Q: The target is a DUF1918 domain-containing protein, possibly one domain of it: MSGERVGFRFTHADAVVKRNPQGRSRRGWVMEAVEQTTSRGTKMPAYRIRWRDSERPEIVLQHMLIADPDPTPPPEGVNLVPPAPKA

The starting binder is a nanobody, numbered sequentially along its chain: QVQLQESGGGLVQPGGSLRLSCAASGSSISGYDVGWYRQPPGKQREWVATIITGGLTDYADSVKGRFAISRDNAKNTVYLQMNDLKPEDTAVYYCNAVKKYGESWGQGTQVTVSS

This is the structural model for those sequences.
């Protein structure tokens, strides 16, 4: 099992690429870091991603992301503010 | 710039076991998220399992309970223990190491599960 602490490697507004084993897949920006619970109950580092090509955000595990090698700022009108936490 | 070399593949009967090794050189493997991927004949490469830098693990649903990923930092090696192998596990298995700014792939090792 694990004896080491998990750490987050990305922060808000970082440009990232979701890795595709067949090549480059999807590019977007980090909205927030989150912990994702696996089916084994383990909390893994993950991020809510705002995709360049979709307004619907996605939770993506950290190990599936690298920094975008050609980063761009979000265009005007793209909102990276994470949703407010629920009470 | 880590270099990765897979080994341990081969021909095995259904229900058998195999342990794959991913030996790293050029850098310590402990600084990477390390994963196994596989490419079945005629299909796209798919994710199998990952061990992250903190040691936590995650698995694809198709292999959960049968495969176990582990890391030995002293040997600079990551392992994939594959138990209860099935014909659908037949694939070339690739090791992958990921840091913030990039990734490296091994060359692959063939696993064939056949009666």
């Amino acid at each position: 099992m694990s004896g080491e602490r998990v750490g987050f490697r990305f922060t808000h507004a970082d440009a990232v690429v979701k890795r595709n084993p067949q090549g480059r897949s999807r590019r977007g920006w980090v909205m927030e870091a989150v912990e994702q619970t696996t089916s084994r109950g383990t909390k893994m580092p993950a991020y809510r991603i705002r995709w360049r090509d979709s307004e619907r955000p996605e939770i993506v595990l950290q190990h599936m992301l690298i920094a975008d090698p050609d980063p761009t700022p979000p265009p005007e009108g793209v909102n990276l503010v994470p949703p407010a936490p629920k009470a | 710039q880590v270099q990765l070399q897979e080994s341990g593949g081969g021909l095995v009967q259904p229900g058998g076991s195999l342990r794959l090794s991913c030996a790293a050189s050029g850098s310590s493997i402990s600084g990477y998220d390390v994963g196994w991927y596989r490419q079945p004949p005629g299909k796209q490469r798919e994710w199998v399992a990952t061990i992250i830098t903190g040691g936590l693990t995650d698995y694809a649903d198709s292999v959960k309970g049968r495969f176990a990923i582990s890391r030995d930092n002293a040997k600079n090696t990551v392992y994939l223990q594959m138990n209860d192998l099935k014909p659908e596990d037949t694939a070339v298995y690739y090791c992958n190491a990921v840091k913030k700014y990039g990734e490296s792939w091994g060359q692959g090792t063939q696993v064939t599960v056949s009666s």

A: All structures and binding changes here are computed predictions, not observations.

Q: The first step is G54T/T57L/D58T in the binder's CDR2. G54 has no steady contact, T57 hydrogen-bonds to target R40, and D58 rests against target T38. Is this a predicted gain or loss for binding?

A: Seemingly a gain, and it becomes the working design. T54 makes no lasting contact, L57 gives up the hydrogen bond and grazes target M44, and T58 packs against M44. Uncharged side chains may suit that methionine, but no single mutation can take the credit.

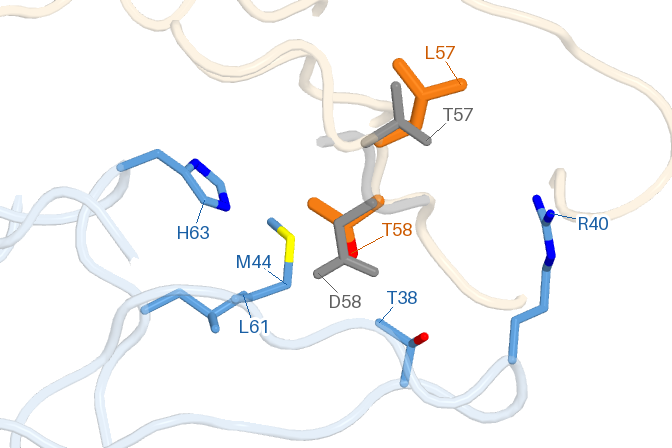
D58T and T57L near target T38, R40 and M44, with old side chains gray, new ones orange and target residues blue. Each close-up shows one of several predicted models, with close polar atoms joined by dashes; the description keeps to bonds found in a majority of the models.

Q: In CDR3, V98 touches target R19 and Y101 touches target A67. K100 lies against target R9 and F10 and hydrogen-bonds to the backbones of R9 and A67. Where does V98Y/K100R/Y101V land relative to the working design?

A: Far below it in predicted binding, with no reliable pose. Three contacting side chains change shape at once, so the cause is unclear.

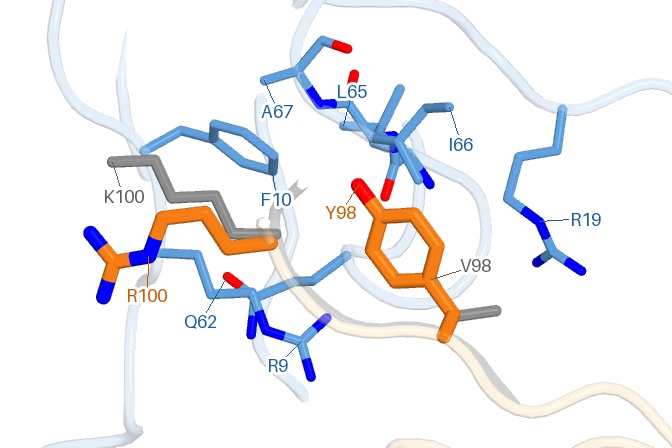
V98Y and K100R overlaid on the working design's pose, near target R9, F10, R19 and A67.

Q: CDR3's K99 only brushes target R9 and I66. Does K99E cost us any binding?

A: No, it is predicted to gain binding, and it joins the working design. E99 makes the same light contacts and also grazes target L65. No salt bridge appears, but replacing a positive charge with a negative one near R9 plausibly helps.

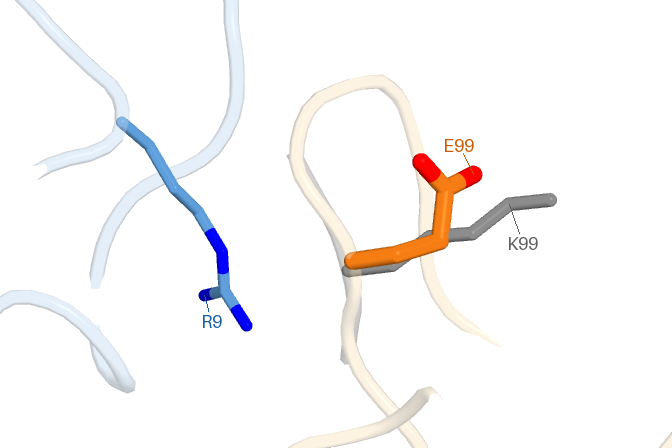
K99E beside target R9.

Q: CDR3's N96 hydrogen-bonds to target R19. Is N96S something I'd regret ordering?

A: Not really; predicted binding is about unchanged. Serine keeps the hydrogen bond, which suggests either small polar side chain can serve. The working design retains N96.

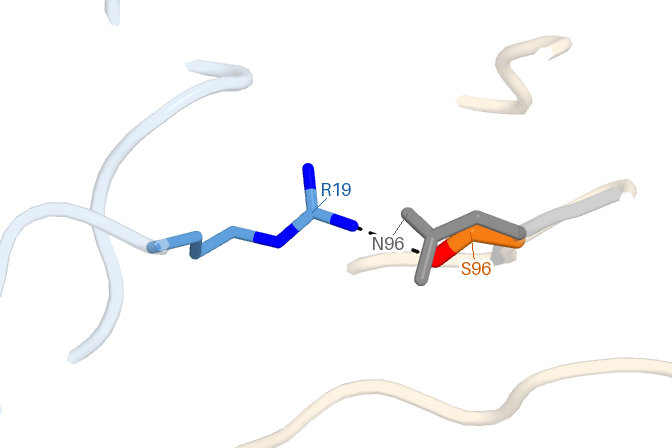
N96S beside target R19.

Q: CDR2's T50 packs against target H63 and hydrogen-bonds to it. What would you expect T50F to do to binding?

A: Probably weaken it, so T50 stays. Phenylalanine still touches H63 but cannot supply the hydrogen bond. Contacts gained elsewhere, binder L56 with target V6 and binder W105 with target P21, apparently don't compensate.

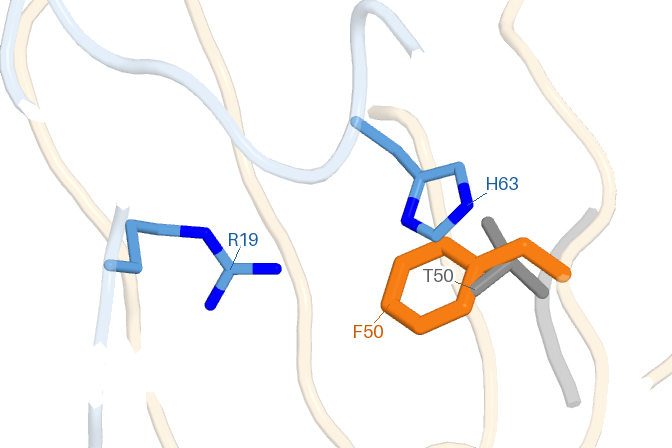
T50F near target R19 and H63.

Q: Binder V98 sits against target R19, while G102, also in CDR3, skims target I66. Is V98Y/G102V a gain or a loss?

A: Seemingly a large loss, and no convincing complex is predicted. Both mutations add bulk, and valine restricts the backbone more than glycine, so the loop may no longer fit.

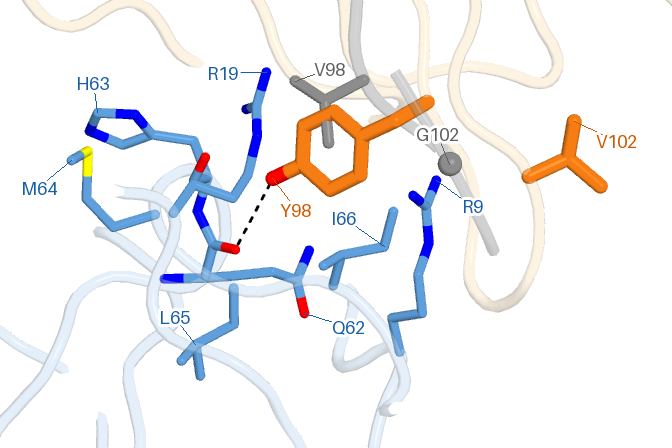
V98Y and G102V near target R9, R19, H63 and I66.

Q: CDR1's D33 forms a salt bridge with target R9 and touches H63. CDR2's L56 contacts target T42 and M44, and G102 skims target I66. Where does D33L/L56I/G102W land?

A: Far below the working design in the predictions, without a dependable pose. Leucine cannot form the salt bridge, and tryptophan needs far more room than glycine. Either could matter, and L56I isn't cleared.

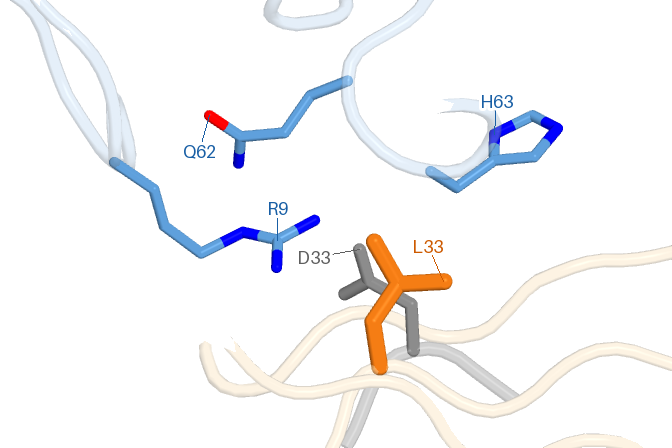
D33L near target R9, Q62 and H63.

Q: Does K100S alone cost us anything, given the binder lysine's packing on target R9 and F10 and its hydrogen bonds to the R9 and A67 backbones?

A: Yes, much predicted binding is lost. S100 keeps only the backbone-to-backbone bond with A67, although binder E99 gains a backbone hydrogen bond to R9. Serine is probably too short to replace lysine's reach along R9 and F10.

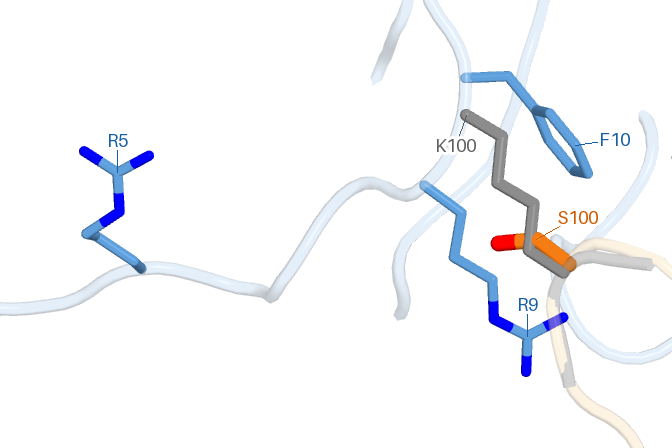
K100S near target R5, R9 and F10.

Q: V98I adds one carbon to the binder valine that touches target R19. Would I regret ordering it?

A: Probably; predicted binding gets much worse. Isoleucine keeps R19 and also reaches target H63 and I66, so the contacts don't explain the drop. The space may be too tight for it.

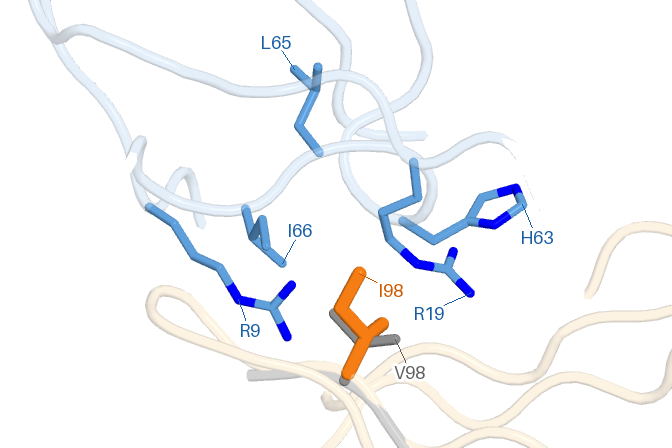
V98I among target R9, R19, H63, L65 and I66.

Q: What would you expect from V98S, which puts something smaller and polar at that same contact with target R19?

A: Probably much weaker binding. Serine makes only glancing contact with target R9, R19 and H63. Taken with isoleucine, this suggests a snug space that valine fills without crowding.

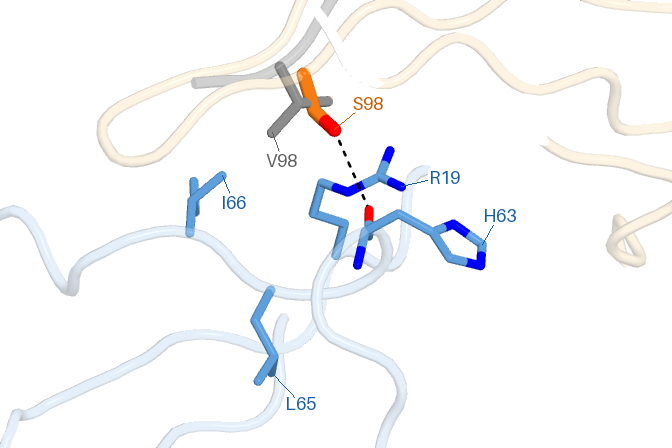
V98S among target R19, H63, L65 and I66.

Q: Binder D33 pairs with target R9 and touches H63, T50 hydrogen-bonds to H63, and L56 lies against target T42 and M44. Is D33E/T50L/L56P a gain or a loss?

A: Seemingly a large loss. E33 keeps both partners and adds a hydrogen bond to target Q62. Binder V98 and E99 gain backbone hydrogen bonds to R9, and W105 gains contact with target P21. However, L50 touches H63 without a hydrogen bond, P56 only grazes T42, and framework W47 loses H63. The altered fit around H63 may contribute, as with T50F.

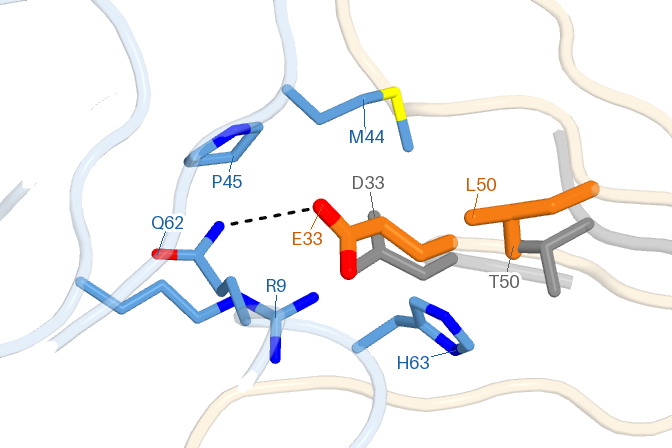
D33E and T50L near target R9, Q62 and H63.

Q: Binder K100 engages target R9, F10 and A67, and CDR3's E103 packs against target R19 and forms a salt bridge with it. Where does K100R/E103S land?

A: Far below the working design, with no trustworthy pose predicted. Serine gives up the charge pairing, and arginine's broad tip may not fit where lysine does. Their effects can't be separated.

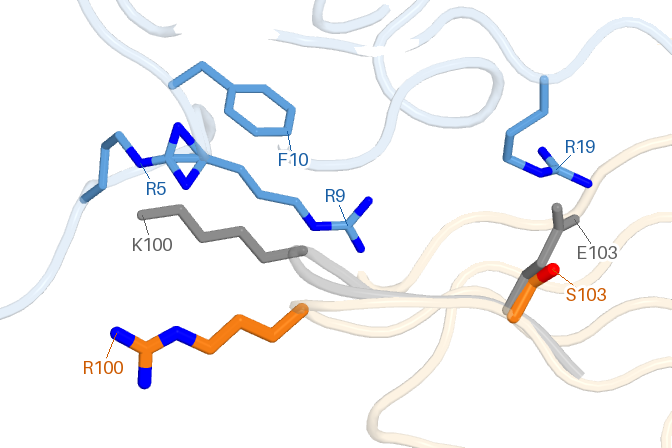
K100R and E103S overlaid on the working design's pose, near target R9, F10 and R19.

Q: T58D/E103V restores the binder's original aspartate where T58 touches target M44, and replaces the glutamate paired with target R19. Does it cost us anything?

A: Yes, predicted binding falls sharply and the pose is uncertain. The starting design has a defined interface with D58, so losing the R19 salt bridge is the likelier cause, though that isn't isolated.

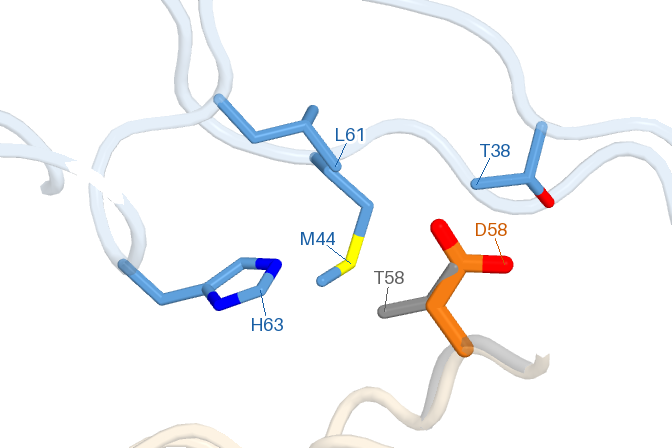
T58D overlaid on the working design's pose, near target T38, M44, L61 and H63.

Q: Binder N96 hydrogen-bonds to target R19, V98 packs against it, and Y101 touches target A67. Would I regret ordering N96L/V98S/Y101T?

A: Probably; predicted binding is far worse, and no clear pose emerges. V98S is already damaging alone, and leucine's side chain cannot hydrogen-bond to R19. Y101T's share is unknown.

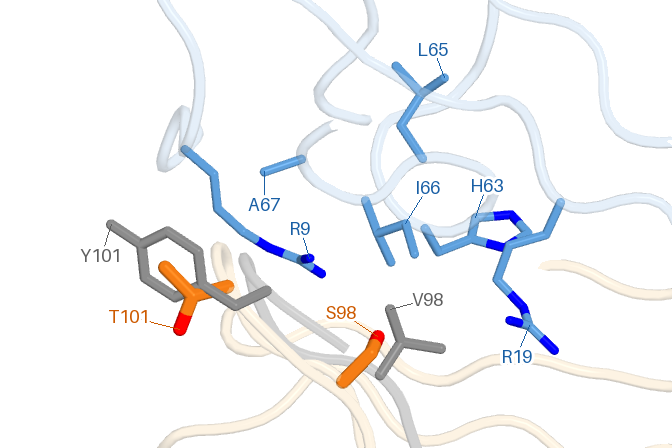
V98S and Y101T near target R9, R19, I66 and A67.

Q: Binder E99 lightly touches target R9, L65 and I66. What would you expect E99D to do?

A: Probably weaken binding a great deal. Aspartate keeps the charge and those light contacts, but binder K100 loses its hydrogen bond to the R9 backbone and Y101 loses A67. Charge alone seems insufficient: the shorter side chain may shift the loop.

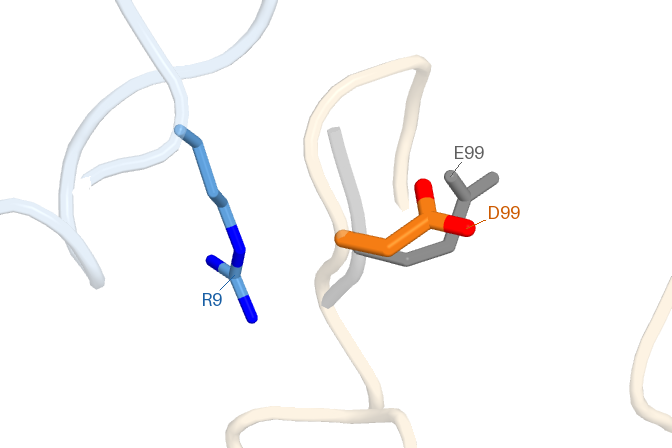
E99D beside target R9.

Q: CDR2's I52 rests on target M44 and P45. Is I52Y a gain or a loss?

A: Seemingly a large loss. Tyrosine keeps both contacts and adds packing and a hydrogen bond with target H63, so the contacts don't account for it. The ring may be too bulky for this spot.

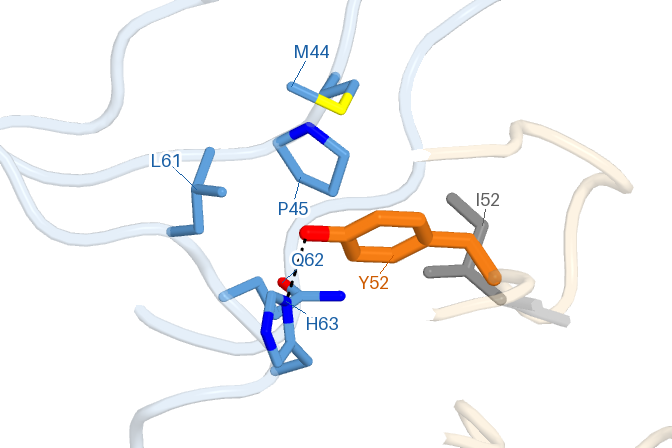
I52Y near target M44, P45 and H63.

Q: Where does D33F/I52D land, given that binder D33 pairs with target R9 and touches H63, and I52 covers target M44 and P45?

A: Far below the working design in predicted binding, with no settled pose. It removes an acid from beside an arginine and puts one against a nonpolar patch, and either could be responsible.

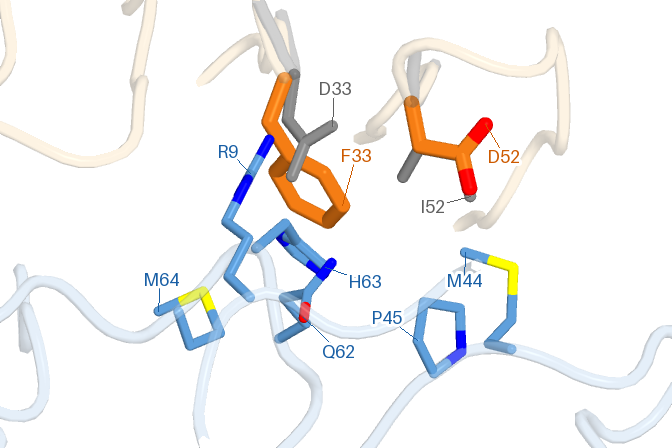
D33F and I52D overlaid on the working design's pose, near target R9, M44, P45 and H63.

Q: In CDR2, L56 touches target T42 and M44, while Y59 has no steady contact in the working design. Does L56Q/Y59E cost us anything?

A: No, it is predicted to gain binding, and both mutations are kept. Q56 retains M44 but not T42, and E59 packs against target R40 and forms a salt bridge with it. That pairing is a plausible reason, although neither mutation is tried alone.

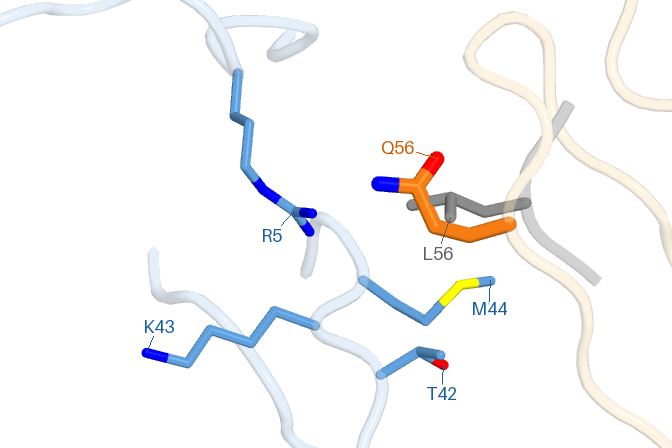
L56Q near target R5, T42, K43 and M44.

Q: Which design comes out best overall?

A: The one carrying G54T/L56Q/T57L/D58T/Y59E/K99E. It has a confidently modelled interface and is predicted to bind far better than the start: QVQLQESGGGLVQPGGSLRLSCAASGSSISGYDVGWYRQPPGKQREWVATIITTGQLTEADSVKGRFAISRDNAKNTVYLQMNDLKPEDTAVYYCNAVEKYGESWGQGTQVTVSS

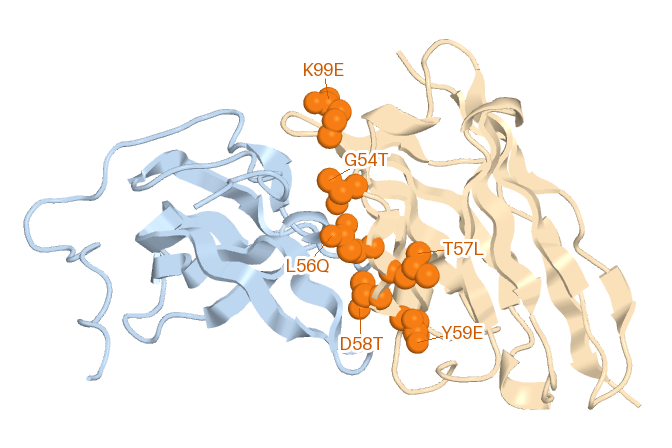
The final complex, with the target pale blue, the binder pale orange and side chains that differ from the start as orange spheres.

Q: What does this target want from a binder?

A: The predictions favor acidic side chains facing its arginines: binder D33 with R9, E103 with R19 and E59 with R40. Glutamate is also preferred at binder 99, over both lysine and aspartate.

In CDR3, they favor a small hydrogen-bonding residue at 96, valine at 98 and lysine's long side chain at 100, with Y101 resting on target A67. In CDR2, they favor T50 hydrogen-bonding to target H63 and a compact nonpolar I52 on M44 and P45, with Q56 and T58 also against M44.

The framework contributes too, though it is never varied: Y37 meets target R19 and P21, Q44 meets Q22, R45 meets P21, W47 meets H63, and K64 meets S39.

The predictions argue against aromatic rings at binder 50 or 52, resizing 98, and shortening 99 or 100. Replacing D33, G102 or E103 also looks risky, though that evidence comes only from combined mutations. Extra contacts are no guarantee, since V98I and I52Y both add them and are predicted to bind far worse.